User: The target is a putative restriction endonuclease domain-containing protein from Bacteroidota.

Target sequence: MSTTVALSEYEIERGKPMPDKNHAFIQENLLFLIKLMYREKYRVLPEVNLDLPVRERIPDLAIYPMMKFVPDENEIRMKQAPLCAIEILSAKQDLSELMTKRAEYFTGGVLSYWLVLPALYTIYVFSSPTEYQIFSGKDKLYDAKLDIELNLEEVFQ

Starting minibinder: SDDEFFEEAKPVLDENEQFRALYESFSDQDEFLEYVREFVREAGLSLDEIRLLLEANSFGTYLFPFMLLKYDGIDTEDLVKEVRERVEKLSQ

Predicted starting complex, target first:
């Protein structure tokens, strides 16, 4: 029925809309594929809070250099910037939030930023705030900064 | 006029499932449609050219970088040239 009420606790805490079914499919696939292929080099962390210079952000996925689980070294807010932040578009996205995240992540120190648009079967891989490559459909995605290759057919299923 | 043309373009866009899904992803759909209007105008797209790009899954793919550049106040001329080149190839 009506879904136009005040922001949910999730949306307030995370500064982004609720994930939808498409978002969930893509997040699971990306996490699985990157972990499967690159787990010796990278640690992929979902939903971590980044203490960026402009504001706190919680990317859908954050790619770090490989790190082991050490419970005594817990961080509520990650002090180290990830190598890559990944954002997946979901329903009811605010345009200004979507458009400003790119610069915020790079100011925070990421090497690359992936913006995933499920409806377009497309991932934009940014290597700077203004430089990007487009990967769509059944392309092989390549992130030159991280030396990561993914088959988009495996992502958009 | 540009307004009249865009009113004719909207049904063409709305028939495409990927465009509808993208359109429905934004909380301010009127704002999104204004970017679409600007994209169509600046790229000089006819209705047939819009159909070609939609069929090739290229309309939304180029629309989004266009929105980024416009939002940041960056010149869109190079992107528009890419769109025109894509349309020319699809027309052959």
């Amino acid at each position: 029925m009506s879904t136009t009420v005040a922001l949910s606790e999730y949306e307030i805490e995370r500064g982004k809309p609720m994930p939808d079914k498409n978002h969930a499919f893509i997040q699971e696939n990306l996490l699985f594929l990157i972990k499967l292929m690159y787990r010796e080099k990278y640690r992929v962390l979902p939903e971590v809070n980044l203490d960026l210079p402009v504001r706190e952000r919680i990317p859908d996925l954050a790619i770090y250099p490989m790190m082991k689980f050490v419970p005594d070294e817990n961080e509520i807010r990650m002090k180290q910037a990830p190598l890559c932040a990944i954002e997946i578009l979901s329903a009811k996205q605010d345009l200004s939030e979507l458009m400003t995240k790119r610069a915020e992540y790079f100011t925070g120190g990421v090497l690359s930023y992936w913006l995933v648009l499920p409806a377009l079967y497309t991932i934009y891989v940014f290597s700077s705030p203004t430089e990007y490559q487009i990967f769509s459909g059944k392309d092989k995605l390549y992130d030159a900064k991280l030396d990561i290759e993914l088959n988009l057919e495996e992502v958009f299923q | 006029s540009d307004d009249e043309f865009f009113e004719e373009a909207k049904p063409v866009l709305d028939e495409n499932e990927q465009f509808r899904a993208l359109y429905e992803s934004f909380s301010d759909q009127d704002e999104f449609l204004e970017y679409v209007r600007e994209f169509v105008r600046e790229a000089g797209l006819s209705l047939d050219e819009i159909r070609l790009l939609l069929e090739a899954n290229s309309f939304g793919t180029y629309l989004f970088p266009f929105m980024l550049l416009k939002y940041d106040g960056i010149d869109t001329e190079d992107l528009v040239k890419e769109v025109r080149e894509r349309v020319e190839k699809l027309s052959q």

Reply: The structures and binding effects discussed here all come from computation, not from measurement.

User: Should I expect E31L to boost binding?

Reply: No, expect no real change. Glu31, in the binder's third helix, rests against the target's Leu95, and leucine does the same. Although the binder's Phe26 also picks up target Leu89, the greasier side chain brings no predicted advantage. The starting design remains our reference, the best so far, on which each step builds.

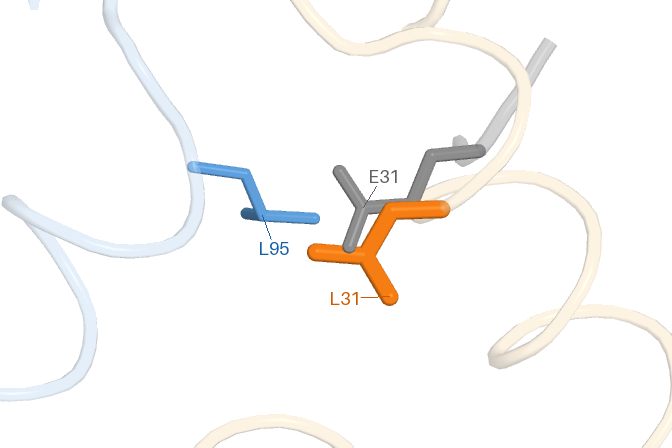
E31L beside target Leu95, with the old side chain in gray, the new one in orange and the target in blue. The close-ups each come from a single predicted structure, whose polar contacts are dashed; the discussion ignores those that don't recur across predictions.

User: What is the expected affinity change for the F26E+T61N variant?

Reply: A large predicted decrease, so both mutations are dropped. In the reference, the binder's loop residue Phe26 lies against target Gln93, Leu95 and Leu98. Its Thr61, in helix 5, touches target Ile134 and hydrogen-bonds through its backbone to target Tyr124. The variant has no reliable bound structure, so its contacts are unknown. Placing a charge among leucines is plausibly costly, but either mutation could be responsible.

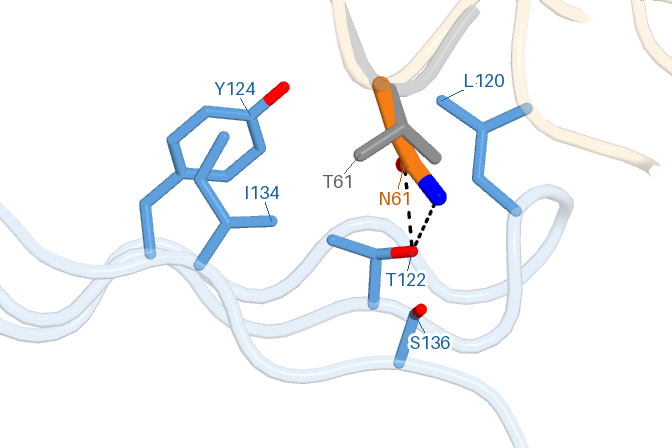
T61N with target Leu120, Thr122, Tyr124, Ile134 and Ser136.

User: Is E31N harmful or helpful?

Reply: Neither, going by the prediction, and the reference stands. Asparagine meets target Leu95 just as glutamate and leucine do, which suggests this contact depends little on charge or polarity.

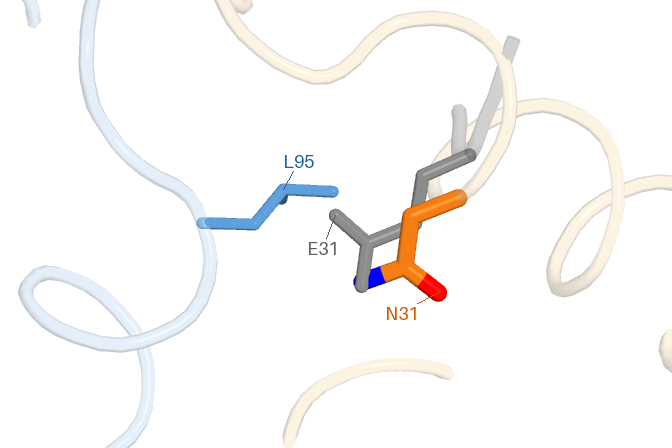
E31N next to target Leu95.

User: Does T61I+I74E strengthen or weaken the complex with the target?

Reply: It is predicted to strengthen it, and this becomes the reference. The binder's Ile61 keeps the backbone hydrogen bond to target Tyr124 and the contact with Ile134, a neighbor that may prefer a fully nonpolar partner. In a binder loop, Ile74 touches target Thr130, whereas Glu74 has no lasting contact and may simply be comfortable in water. The credit cannot be divided between the mutations.

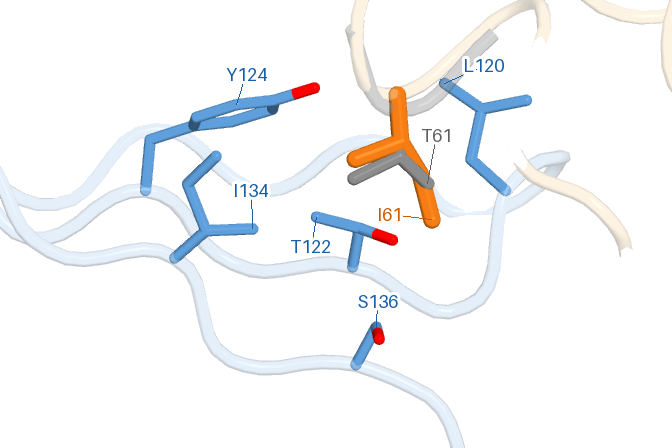
T61I among target Leu120, Thr122, Tyr124, Ile134 and Ser136.

User: What is the expected binding outcome of L22F+E24N?

Reply: Probably improved binding, and both mutations are carried forward. In the binder's second helix, Leu22 reaches only target Leu120, while Phe22 also spans Leu89 and Leu117. The binder's Ala21 now meets target Ala119 too. Glu24 merely grazes target Lys92, and Asn24 makes no steady contact. A ring covering more hydrophobic surface is an appealing explanation, though this step does not isolate it.

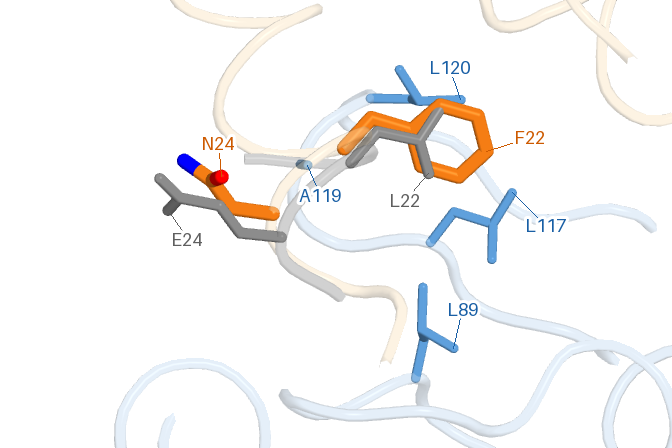
L22F+E24N with target Leu89, Leu117, Ala119 and Leu120.

User: I need a binder at least as good as the reference. Does F22V+L68M clear that bar?

Reply: No, it is predicted to fall short, so neither mutation is kept. Val22 holds on to target Leu120 but loses Leu89 and Leu117. In binder helix 5, Met68 retains leucine's contacts with target Met99 and Phe126 and adds Arg102. The binder's Ala21 lets go of target Ala119, and its Phe64 trades target Leu115 for Leu120. Valine's shorter reach may be the problem, but methionine could contribute.

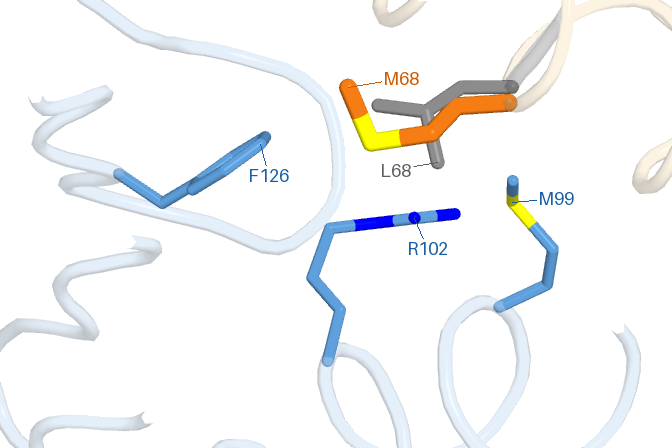
L68M near target Met99, Arg102 and Phe126.

User: Should I expect F22Y+Y71H to boost binding?

Reply: No, expect about the same, with the reference unchanged. Tyr22 covers the same target leucines as phenylalanine, so the ring's added hydroxyl seems tolerated. In binder helix 5, replacing Tyr71 with histidine preserves the contact with target Met99 but gives up Thr100. Meanwhile, the binder's Phe32 gains target Leu95 and its Phe64 gains target Phe126, so small effects may cancel.

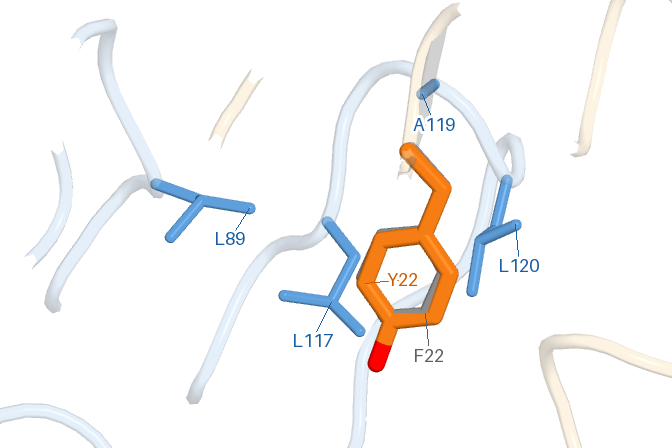
F22Y with target Leu89, Leu117, Ala119 and Leu120.

User: What is the expected affinity change for the E31Y variant?

Reply: None to speak of in the prediction, so Glu31 stays. Tyrosine leans on target Leu95 like the smaller side chains and finds no new partner. The binder's Phe22 slips off target Leu89 at no evident cost.

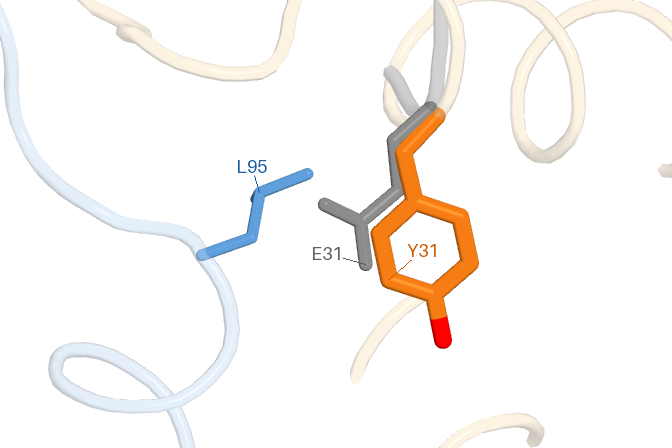
E31Y alongside target Leu95.

User: Is S27A+L68I harmful or helpful?

Reply: Neither, as modelled, and the pair is not adopted. Alanine removes the hydrogen bond from the binder's Ser27 side chain to the backbone of target Gln93. This loop position still touches target Lys92 and pairs backbone to backbone with Gln93, which may matter more. Ile68, the same size as leucine, keeps target Met99 and Phe126.

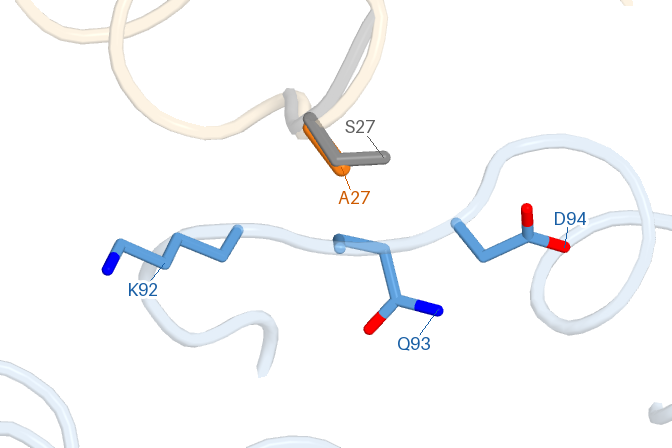
S27A beside target Lys92, Gln93 and Asp94.

User: Does A21S strengthen or weaken the complex?

Reply: It does neither in the prediction, so the reference holds. In binder helix 2, serine sits against target Ala119 as alanine does, and its hydroxyl finds no hydrogen bond with the target. The binder's Phe22 again loses target Leu89 without apparent penalty.

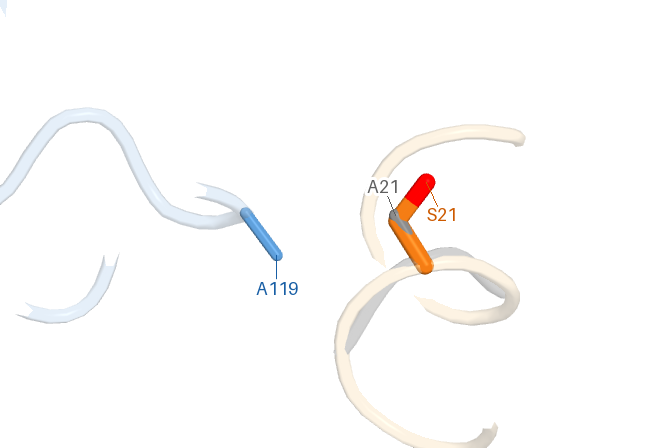
A21S next to target Ala119.

User: What is the expected binding outcome of L68G?

Reply: Probably diminished binding, so Leu68 is retained. Leucine nestles against target Met99 and Phe126, while glycine hardly reaches Met99 and loses Phe126. The binder's Phe64 picks up Met99, apparently without making up the difference. Glycine likely leaves a hydrophobic gap and may also loosen the helix.

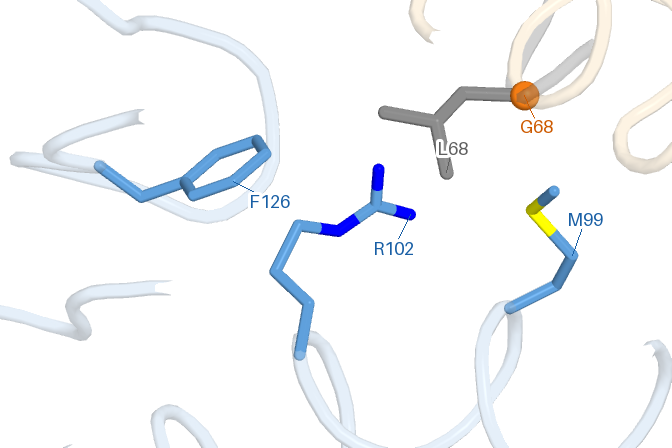
L68G with target Met99, Arg102 and Phe126.

User: Does Q18W+S25Q at least match the reference?

Reply: No, its predicted binding is weaker, and it is set aside. Both mutations lie in binder helix 2. Gln18 only brushes target Ala119, Leu120 and Tyr121, whereas tryptophan settles onto Ala119 and Leu120. Gln25 keeps serine's contact with target Leu89 and its backbone hydrogen bonds to Lys92 and Gln93, and adds a bond to Leu89's backbone. These added contacts do not explain the decline.

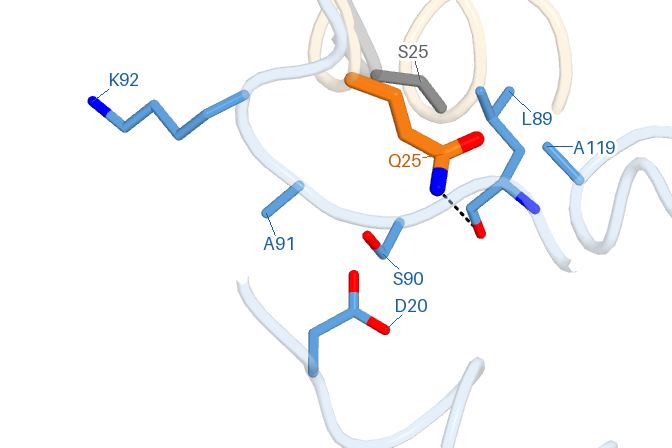
S25Q with target Asp20, Leu89, Ser90, Ala91, Lys92 and Ala119.

User: Should I expect L68Y+L79M to boost binding?

Reply: No, expect a decline, which leaves the reference in place. Tyr68 keeps target Met99 and Phe126 and extends to Arg102 and Leu115. In binder helix 6, Leu79 has no stable target contact, and methionine only skims target Tyr132. Tyrosine may be too bulky or polar here, or Met79 may disturb the binder's fold, but the contacts don't settle it.

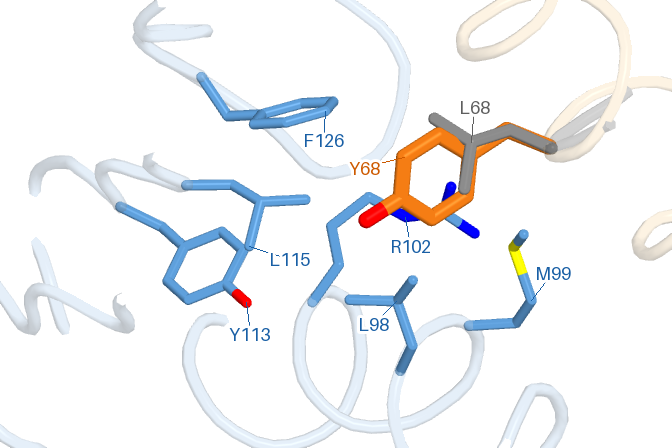
L68Y among target Leu98, Met99, Arg102, Tyr113, Leu115 and Phe126.

User: What is the expected affinity change for the P65N variant?

Reply: A predicted increase, making this the new reference. In binder helix 5, Pro65 lies against target Tyr124 and Tyr132. Asparagine gives up Tyr132 but both touches and hydrogen-bonds to Tyr124. That bond may explain the gain, as may restoring the backbone NH that proline lacks.

Other contacts shift too. The binder's Phe22 exchanges target Leu117 for Ala119, and its Phe64 and Leu68 gain target Met99 and Arg102, respectively. Its Phe26 loses target Leu98, and its Met67 loses target Met99.

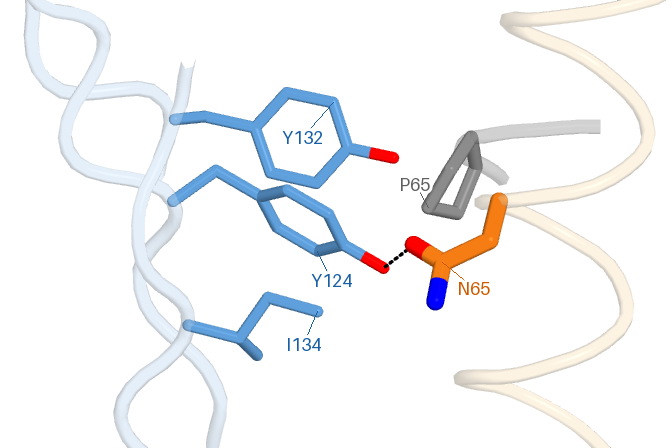
P65N with target Tyr124, Tyr132 and Ile134.

User: Is F22I+E31I harmful or helpful?

Reply: Harmful, according to the prediction, so neither is kept. Phe22 rests on target Ala119 and Leu120, but Ile22 only grazes Leu89 and Ala119. Ile31 also has less contact with target Leu95 than glutamate does.

The binder's Phe26 regains target Leu98, and its Asp28 bonds to the backbone of target Leu95 but approaches the similarly charged Asp94. Its Ser27 loses the side-chain bond to target Gln93, and its Tyr71 loses target Ser96. Given position 31's earlier tolerance, losing the ring at 22 is the likelier cause, though that is an inference.

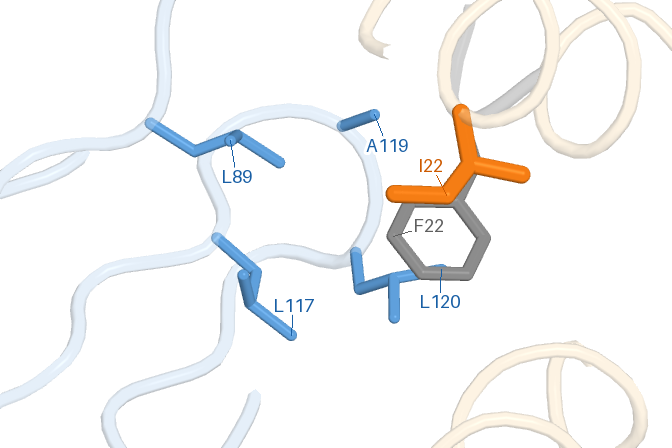
F22I with target Leu89, Leu117, Ala119 and Leu120.

User: Which design comes out best, and what does this target want?

Reply: The best carries L22F+E24N+T61I+P65N+I74E. It is predicted to bind far better than the start, with a confidently modelled interface.

Final sequence: SDDEFFEEAKPVLDENEQFRAFYNSFSDQDEFLEYVREFVREAGLSLDEIRLLLEANSFGIYLFNFMLLKYDGEDTEDLVKEVRERVEKLSQ

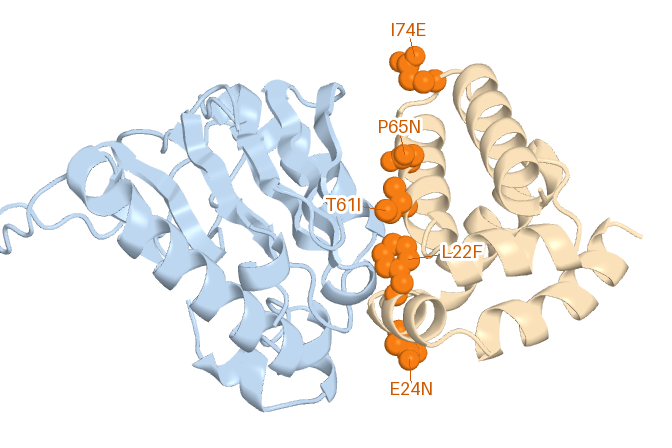
The whole final complex, with the target in pale blue, the binder in pale orange and side chains that differ from the start as orange spheres.

The predictions favor a largely hydrophobic face on binder helix 5. Phe64, never varied, covers target Leu98, Met99, Leu115, Leu117 and Tyr124. Position 68 suits leucine, or apparently isoleucine, against target Met99 and Phe126. Ile61 beside target Ile134 is favored, at least together with Glu74. Polar support comes from Asn65 bonding to target Tyr124, the only gain traced to a single mutation, and from Asp72's salt bridge with target Arg102.

Elsewhere on the binder, the predictions favor an aromatic ring at 22 near target Leu120, Phe26 against target Leu95, and backbone pairing from positions 25 and 27 to target Lys92 and Gln93. Position 31 accepts varied side chains, and 21 accepts alanine or serine.

They disfavor glycine at 68 and, above all, F26E+T61N. Valine or isoleucine at 22, methionine or tyrosine at 68, and Q18W+S25Q also look unfavorable, although each is seen only in a paired change. Extra contacts alone do not ensure better predicted binding.